Designing a minibinder against a halobacterial pyridoxamine 5'-phosphate oxidase

The target is pyridoxamine 5'-phosphate oxidase from Halobacteria.

Target sequence: MNVVENTLGVKIDEFLSRRLFCFLAQQSDGGPRLSPLWFLWEEGVLWNVARLSGRSYPERVREYPRSAVAVVDFDPDTGRVEHVGMRGDATLEPYNEARAGRLFERYLGTDRSDWPAMFTELDTDNYRLVAFEPETAVARDQSYPAPTTPK

Starting binder sequence: GDDDDDEKLSLVIQIVLLLQRILEEKGPKKLIKVLKNLNGGVIVPPDFDDSFFEDFSKDELKEIIRKLREFLKK

Computed backbone of the complex, before any changes:
Amino acid sequence: MNVVENTLGVKIDEFLSRRLFCFLAQQSDGGPRLSPLWFLWEEGVLWNVARLSGRSYPERVREYPRSAVAVVDFDPDTGRVEHVGMRGDATLEPYNEARAGRLFERYLGTDRSDWPAMFTELDTDNYRLVAFEPETAVARDQSYPAPTTPK
Amino acid sequence: GDDDDDEKLSLVIQIVLLLQRILEEKGPKKLIKVLKNLNGGVIVPPDFDDSFFEDFSKDELKEIIRKLREFLKK
């Protein structure tokens, strides 16, 4: 991955370890599409868990692998605006229970007995992973003093 | 229409940002509770995308936003 710019004051790996959504941008026959997704940043790959039935973005990966991903950390109460924009290629991978489990733990916690059944009882034939491999990244801190932030 | 799709995407981005705040401020156990109880027990799946929103009306998405804002204030 070529980091074109990074003004965050931290490494991109640290930023992508934050429990944020990513926004996957794709081409389609009907024009550009945008999908907000949970993600795992692991081994230089941004991973999504993808349900095949009732979703269109996983099939778009097969036809239009060239993609972009944005991750945004925005808090209007403090004026925090930090983001990473990435461009690269996505592939559709077989479901991997260990990797999906690590992704879910980021958002749902490590006590899996607390998880809703939809996350522990997946019909794995209906799920895949999307693997996004970034080629370039631009990371910026554009934070501003929030008008109501107490001193 | 295209305007409806743009408005739906905007509403879903608001939902995503509210879920992020709930997780950040209140932790994963509170997020799980919110997901189990949202919109009459409809669990929001881990992969939001534009096709997911086709099953929800704008009014349903606005109601979800209202409920999430209430959860965040508690």
């Amino acid at each position: 991955m070529n980091v074109v710019e990074n003004t965050l004051g931290v490494k991109i790996d640290e930023f992508l370890s934050r429990r944020l959504f990513c926004f996957l941008a794709q081409q389609s026959d009907g024009g550009p599409r945008l999908s907000p997704l949970w993600f795992l940043w692991e081994e230089g790959v941004l991973w999504n868990v993808a349900r095949l039935s009732g979703r269109s973005y996983p099939e778009r990966v097969r036809e239009y692998p060239r993609s972009a991903v944005a991750v945004v950390d925005f808090d209007p109460d403090t004026g925090r605006v930090e983001h990473v924009g990435m461009r690269g290629d996505a592939t559709l991978e077989p479901y991997n229970e260990a990797r999906a489990g690590r992704l879910f733990e980021r958002y749902l916690g490590t006590d899996r007995s607390d998880w809703p059944a939809m996350f522990t009882e997946l019909d794995t034939d209906n799920y895949r992973l999307v693997a996004f491999e970034p080629e370039t990244a631009v990371a910026r801190d554009q934070s501003y003093p929030a008008p109501t932030t107490p001193k | 229409g295209d305007d409806d799709d743009d408005e739906k995407l905007s509403l879903v981005i608001q939902i995503v940002l509210l879920l992020q705040r709930i997780l950040e401020e209140k932790g994963p156990k509170k997020l799980i509770k919110v997901l189990k109880n949202l919109n009459g027990g409809v669990i929001v799946p881990p992969d939001f995308d534009d096709s997911f929103f086709e099953d929800f009306s704008k009014d349903e998405l606005k109601e979800i936003i209202r409920k999430l804002r209430e959860f965040l204030k508690k």

All structures and binding effects described here are computed predictions, and none has been measured.

The first candidate gives the binder arginine in place of Glu24 and methionine in place of Pro46, and it scores far above the starting design. On the first helix, Arg24 trades a salt bridge with the target's Arg80 for bridges to its Asp73 and Asp75. In the binder's loop, Met46 keeps proline's contacts with the target's Phe104 and Phe119 and also reaches Trp38 and Val49. Unlike proline, it has a backbone NH to donate, and its backbone now hydrogen-bonds with that of target Trp38. Either mutation could explain the gain, and both pass into the running best.

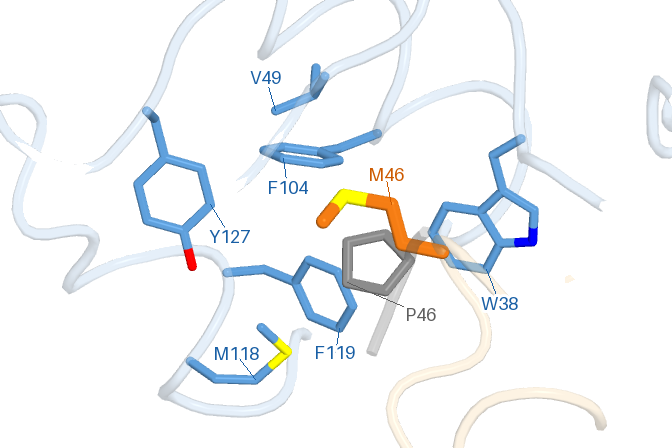
Methionine in place of binder Pro46 near target Trp38, Val49, Phe104 and Phe119, with the old side chain gray, the new one orange and target residues blue. Only one of the repeated predictions is pictured each time, with dashes for its possible hydrogen bonds; the discussion ignores those that don't recur across predictions.

Phenylalanine in place of Leu23, valine in place of Leu31, isoleucine in place of Met46 and asparagine in place of Asp50 together score below the running best. Binder Phe23 adds contacts, but Ile46 falls short of the target's Phe119, and neutral Asn50 gives up salt bridges to its Arg33 and Arg60. These losses may outweigh the extra packing.

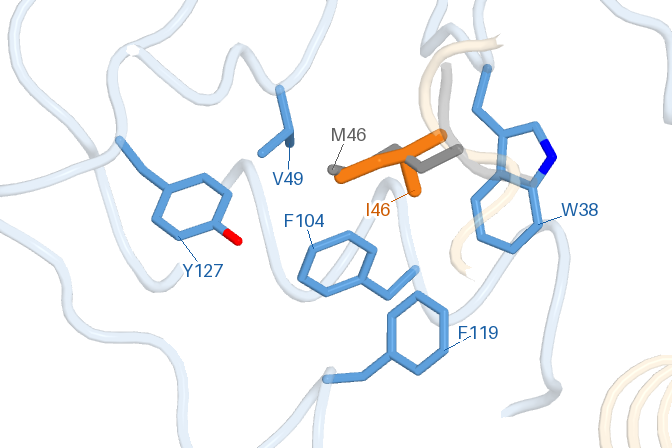
Isoleucine in place of binder Met46, with target Trp38, Val49, Phe104 and Phe119.

With tyrosine in place of Leu17, lysine in place of Leu23, valine in place of Ile32 and phenylalanine in place of Met46, the candidate scores far below the running best. It has no reliable placement on the target, so its contacts cannot be read. Binder Leu23 had rested against the target's Arg19, where lysine might be repelled, but no single cause can be identified.

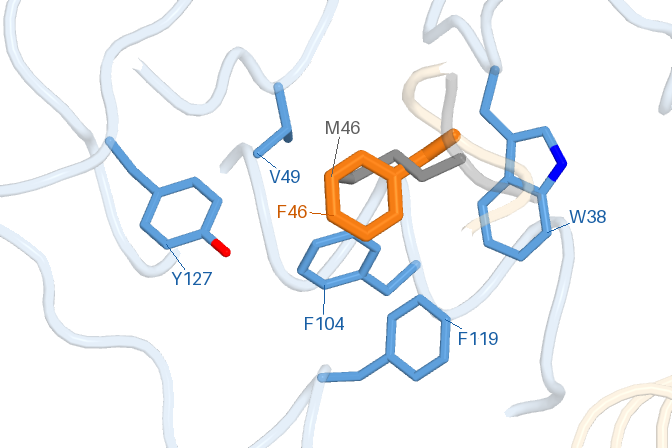
Phenylalanine in place of binder Met46, with target Trp38, Val49, Phe104 and Phe119.

The next candidate has valine in place of Ile13, serine in place of Leu19 and glutamate in place of Asp47. It scores far below the running best. Binder Glu47 retains aspartate's interactions with the target's Arg55 and Tyr57, and Ser19 still meets its Phe21. A small polar serine probably covers that ring less well than leucine, but the contacts do not account for so large a fall.

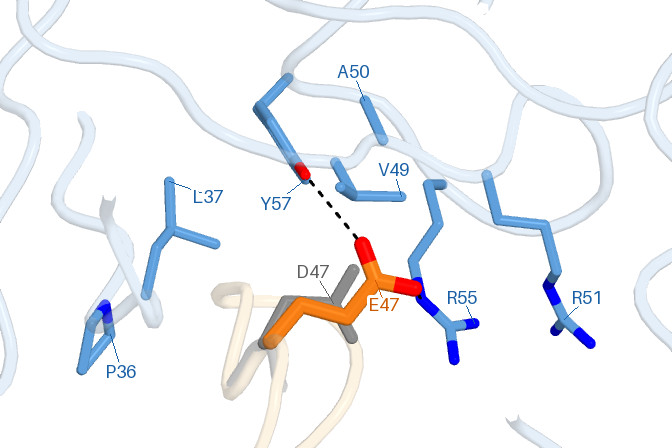
Glutamate in place of binder Asp47, with target Arg51, Arg55 and Tyr57.

A candidate combining phenylalanine in place of Pro28, isoleucine in place of Met46 and serine in place of Phe48 scores below the running best. Binder Phe28 keeps the same partners as proline, while the loop suffers. Ile46 loses the target's Val49, Phe104 and the backbone bond to Trp38; Ser48 loses the target's Phe21 and the backbone bond to Pro36. Both side chains plausibly help seat the loop for backbone pairing.

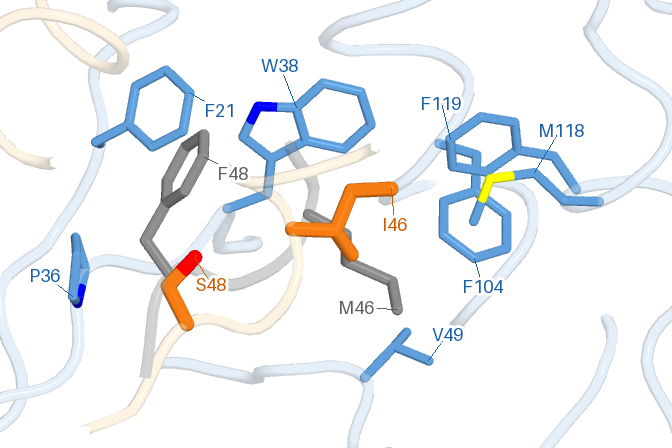
Isoleucine and serine in place of binder Met46 and Phe48, with target Phe21, Pro36, Trp38 and Phe119.

Alanine in place of Val12, glutamate in place of Gln14, alanine in place of Val16 and asparagine in place of Val44 yield a candidate that scores above the running best. Binder Ala16 still packs against the target's Phe21 and Pro36, Asn44 still meets its Met118, and binder positions 12 and 14 have no lasting contact. Smaller side chains may let the helix settle more comfortably, though the contacts offer no clear explanation. All four mutations are kept.

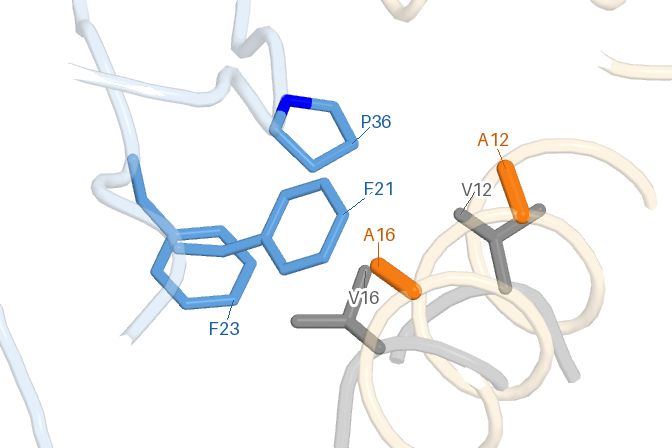
Alanines in place of binder Val12 and Val16, with target Phe21, Phe23 and Pro36.

Putting glycine in place of Asn44 and tyrosine in place of Asp50 leaves the design scoring far below the running best. Binder Tyr50 finds no stable partner where aspartate paired with the target's Arg33 and Arg60. Together with the earlier asparagine, this suggests that the negative charge matters. Gly44, which only grazes target Met118, may also make the loop too flexible.

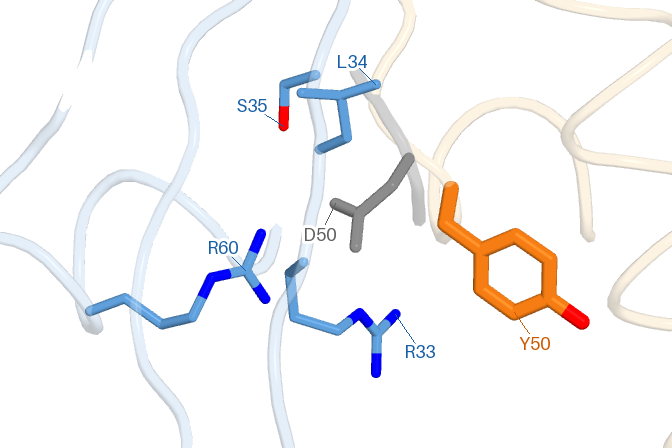
Tyrosine in place of binder Asp50, with target Arg33, Ser35 and Arg60.

With valine in place of Lys36 and asparagine in place of Ser51, the candidate scores about level with the running best and is not adopted. Binder Val36 stays against the target's Pro116 but cannot make lysine's hydrogen bond to the Asp114 backbone. Binder Asn51 gains hydrogen bonds to the target's Arg33 and the backbone of Arg55. The effects may cancel, or each may be small.

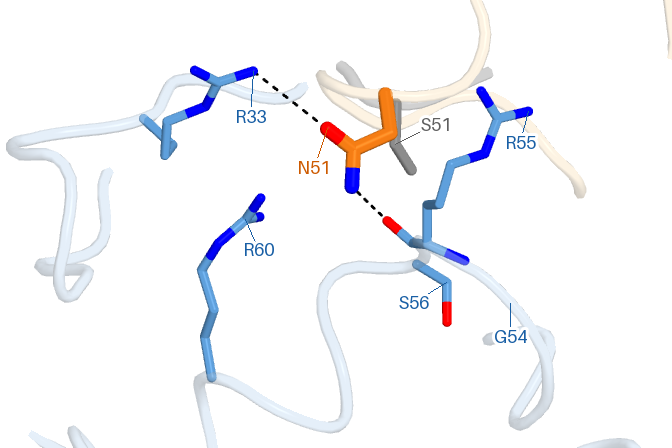
Asparagine in place of binder Ser51, with target Arg33, Arg55 and Ser56.

Proline in place of Ala16, tryptophan in place of Arg24, histidine in place of Phe48 and glycine in place of Glu54 score far below the running best. Binder Trp24 forfeits the salt bridge to the target's Asp73, and the more polar His48 merely brushes its Phe21 and Pro36. Proline and glycine also tend to destabilize helices, so there are several possible causes.

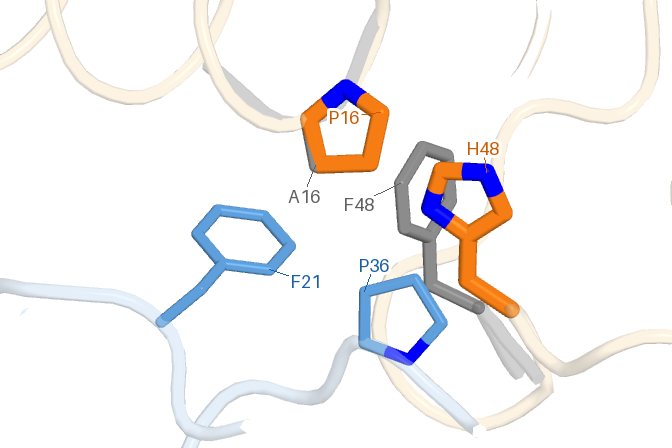
Histidine and proline in place of binder Phe48 and Ala16, with target Phe21 and Pro36.

Another candidate carries histidine in place of Gln20 and methionine in place of Arg24, and scores far below the running best. Binder Gln20 lay against the target's Leu20 and Phe21 and hydrogen-bonded to the Phe21 backbone. Histidine bonds to the backbone of target Arg19 instead and loses Phe21, while uncharged Met24 cannot bridge to target Asp73. The helix appears to lose polar anchors on neighboring turns.

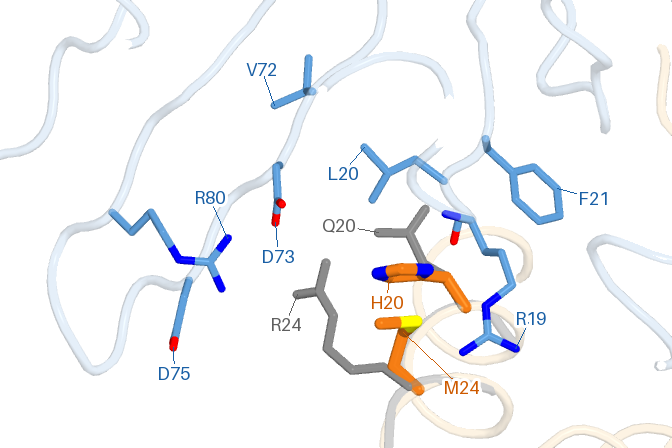
Histidine and methionine in place of binder Gln20 and Arg24, with target Arg19, Leu20, Phe21 and Asp73.

Isoleucine in place of Ala16, leucine in place of Gln20, glutamate in place of Leu23 and proline in place of Lys36 also score far below the running best. The prediction settles on no dependable arrangement. Leucine lacks glutamine's hydrogen-bonding amide, isoleucine may crowd the target's Phe21 and Pro36, and proline may disrupt the binder's second helix, but these remain conjectures.

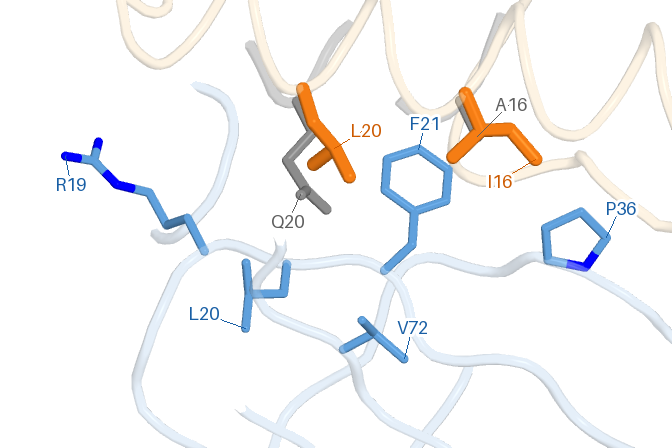
Leucine and isoleucine in place of binder Gln20 and Ala16, with target Leu20, Phe21, Pro36 and Val72.

When the binder takes valine in place of Ile13, lysine in place of Glu25 and alanine in place of Pro45, it scores above the running best. Glutamate had no steady partner, whereas Lys25 forms salt bridges with the target's Asp75 and Asp77. Binder Ala45 adds a backbone hydrogen bond to target Trp38, and Val13 keeps the contact with target Phe23. Matching the acidic patch is an attractive explanation, although untested alone. All three mutations are carried forward, which suggests that Val13 was not the main trouble in its earlier appearance.

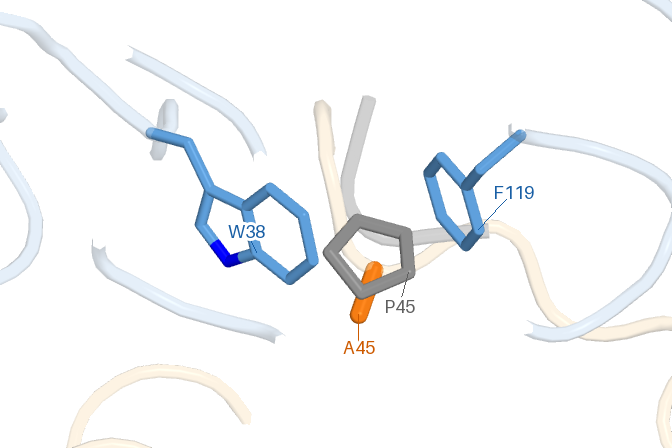
Alanine in place of binder Pro45, with target Trp38 and Phe119.

The pairing of lysine in place of Leu17 with tyrosine in place of Lys36 scores far below the running best. Binder Tyr36 preserves the contact with the target's Pro116, but Lys17 abandons its Phe23. Replacing a hydrophobic side chain with a charged one beside that ring is the more visible liability.

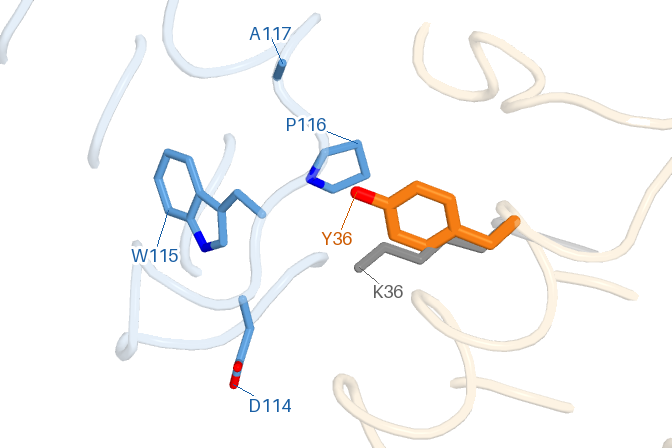
Tyrosine in place of binder Lys36, with target Asp114, Trp115 and Pro116.

Methionine in place of Ala16, tryptophan in place of Gln20 and tyrosine in place of Leu23 produce a candidate scoring far below the running best. No trustworthy complex emerges. Each mutation enlarges a side chain on the same helical face, so crowding around the target's Phe21 is a reasonable guess.

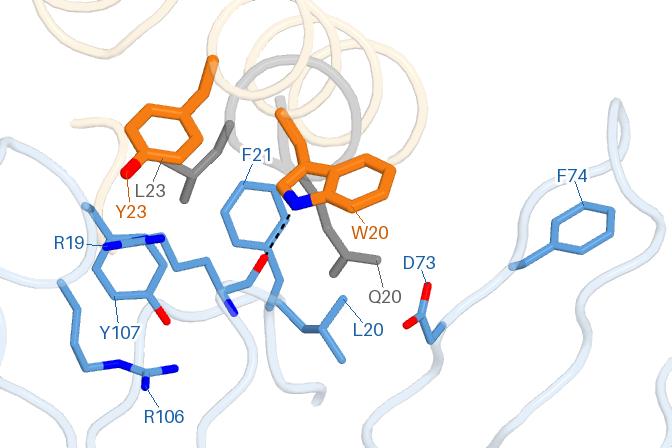
Tryptophan and tyrosine in place of binder Gln20 and Leu23, with target Arg19, Leu20, Phe21 and Tyr107.

With isoleucine in place of Gln20, tyrosine in place of Ile43 and asparagine in place of Asp49, the design scores far below the running best. Binder Ile20 still packs against the target's Leu20 and Phe21 but cannot hydrogen-bond to the backbones of Phe21 and Val72. Binder Asn49 loses the backbone bonds to target Ser56 and Tyr57, while position 43 remains peripheral. The missing hydrogen bonds probably matter at one or both sites.

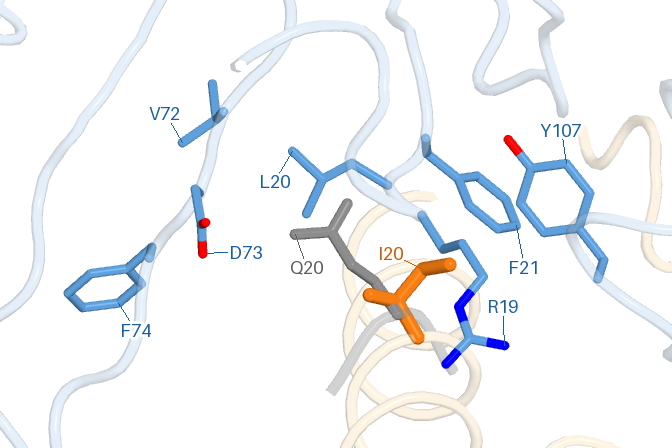
Isoleucine in place of binder Gln20, with target Leu20, Phe21, Val72 and Tyr107.

A candidate with methionine in place of Leu31 and isoleucine in place of Asp47 scores much the same as the running best, which stays in place. Binder Met31 only skims the target's Tyr107. Ile47 exchanges polar interactions with the target's Arg55 and Tyr57 for packing against its Trp38 and Phe119, and the neighboring backbone bonds to Trp38 disappear. New hydrophobic contact may offset the lost polar ones.

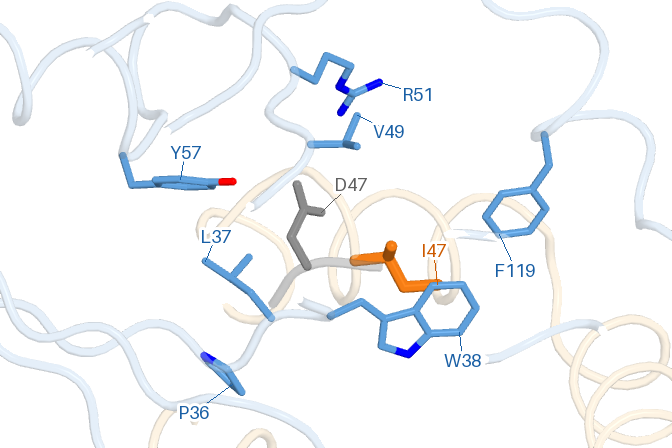
Isoleucine in place of binder Asp47, with target Trp38, Tyr57 and Phe119.

Tryptophan in place of Leu19, isoleucine in place of Val42 and alanine in place of Met46 score far below the running best. Binder Trp19 adds a contact with the target's Trp38, and Ile42 has no steady partner. Ala46 loses the target's Trp38, Val49 and Phe104, along with the backbone pairing. A methyl group is probably too small to anchor the loop there, though the bulky tryptophan could also displace it.

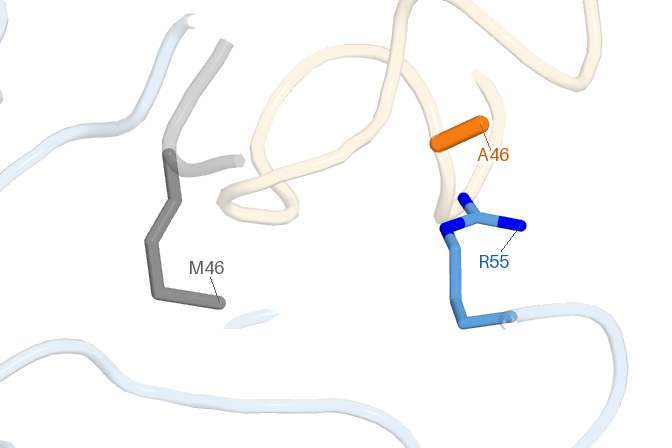
Alanine in place of binder Met46, with the old binder laid onto the new pose and target Arg55 drawn.

Given methionine in place of Gln20, arginine in place of Lys25 and serine in place of Phe48, the candidate scores far below the running best. Binder Arg25 maintains the bridges to the target's Asp75 and Asp77. Met20 keeps glutamine's packing without its hydrogen bonds, and Ser48 keeps a backbone bond to target Pro36 but no longer packs against it or Phe21. These two losses seem the likelier causes.

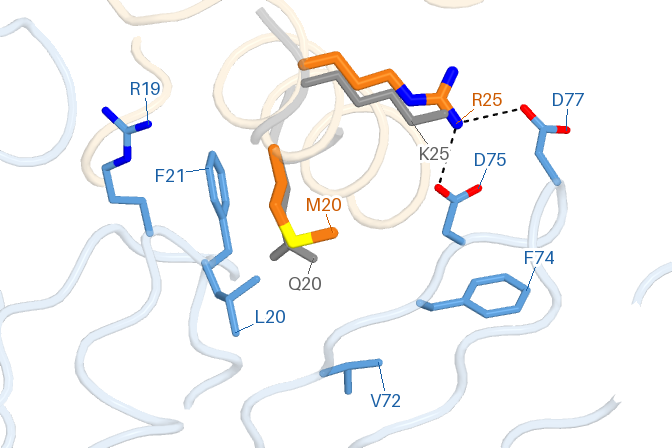
Methionine and arginine in place of binder Gln20 and Lys25, with target Phe21, Val72, Asp75 and Asp77.

Arginine in place of Phe53, lysine in place of Arg69 and glutamine in place of Lys74 give a candidate that scores above the running best, and all three are kept. Binder Phe53 had no lasting contact, whereas Arg53 hydrogen-bonds to the backbone of target Leu34, despite lying near the like-charged Arg33. Binder Asp5 now bridges to that target arginine, while Asp47 loses its bridge to target Arg55. The other two mutations make no steady contact, so Arg53 is the most visible contributor, though not a proven one.

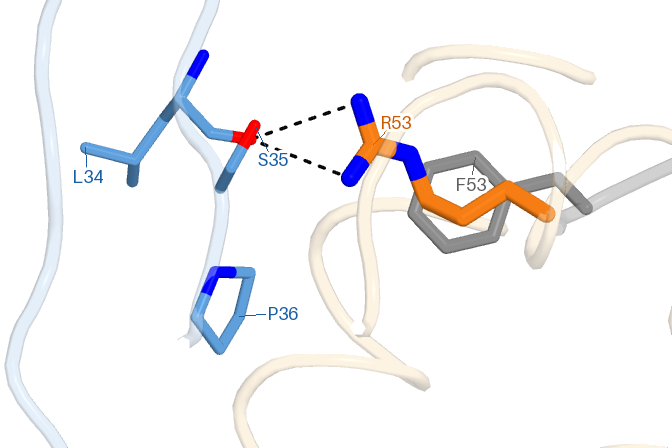
Arginine in place of binder Phe53, with target Leu34, Ser35 and Pro36.

This candidate is the best overall, scoring far above the starting design with a confidently predicted interface.

Final binder sequence: GDDDDDEKLSLAVEIALLLQRILRKKGPKKLIKVLKNLNGGVINAMDFDDSFREDFSKDELKEIIRKLKEFLKQ

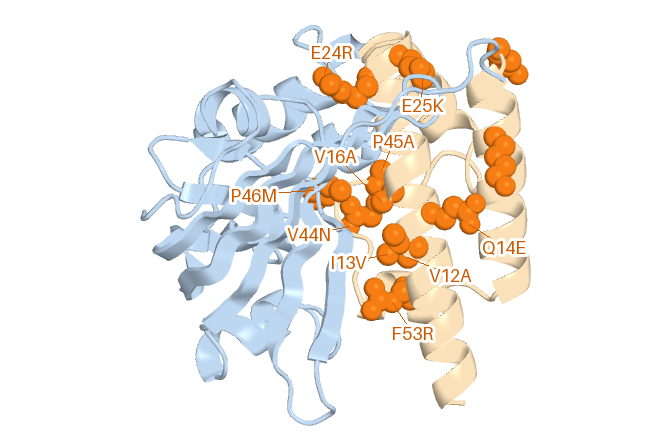
The whole final complex, with the target pale blue, the binder pale orange and side chains that differ from the start as orange spheres.

For this target, the predictions favor a helix and a loop that meet around its Phe21 and Pro36. On the binder's helix, they favor a small residue at 16, leucines at 17, 19 and 23, and glutamine at 20 to hydrogen-bond with the target's backbone. Every candidate that replaces Gln20 scores far lower, although always alongside other mutations. Positive side chains at binder positions 21, 24 and 25 suit the acidic patch of target Asp73, Asp75 and Asp77.

In the binder's loop, the predictions favor flexible, hydrophobic methionine at 46, reaching the target's Trp38, Val49, Phe104 and Phe119, and phenylalanine at 48 against its Phe21 and Pro36. Backbone hydrogen bonds to target Trp38 and Pro36 accompany this packing, with binder positions 45 and 46 free of proline. Binder Asp49 suits the backbone of target Tyr57, and Asp50 suits its Arg33 and Arg60. The binder's salt bridge from position 47 appears dispensable.

The predictions disfavor crowding the helical face at binder positions 16, 20 and 23, putting small or polar residues in place of the hydrophobic anchors, and removing the charges at 24 and 50. Because the mutations come in groups, these preferences are inferences, firmest where several candidates agree.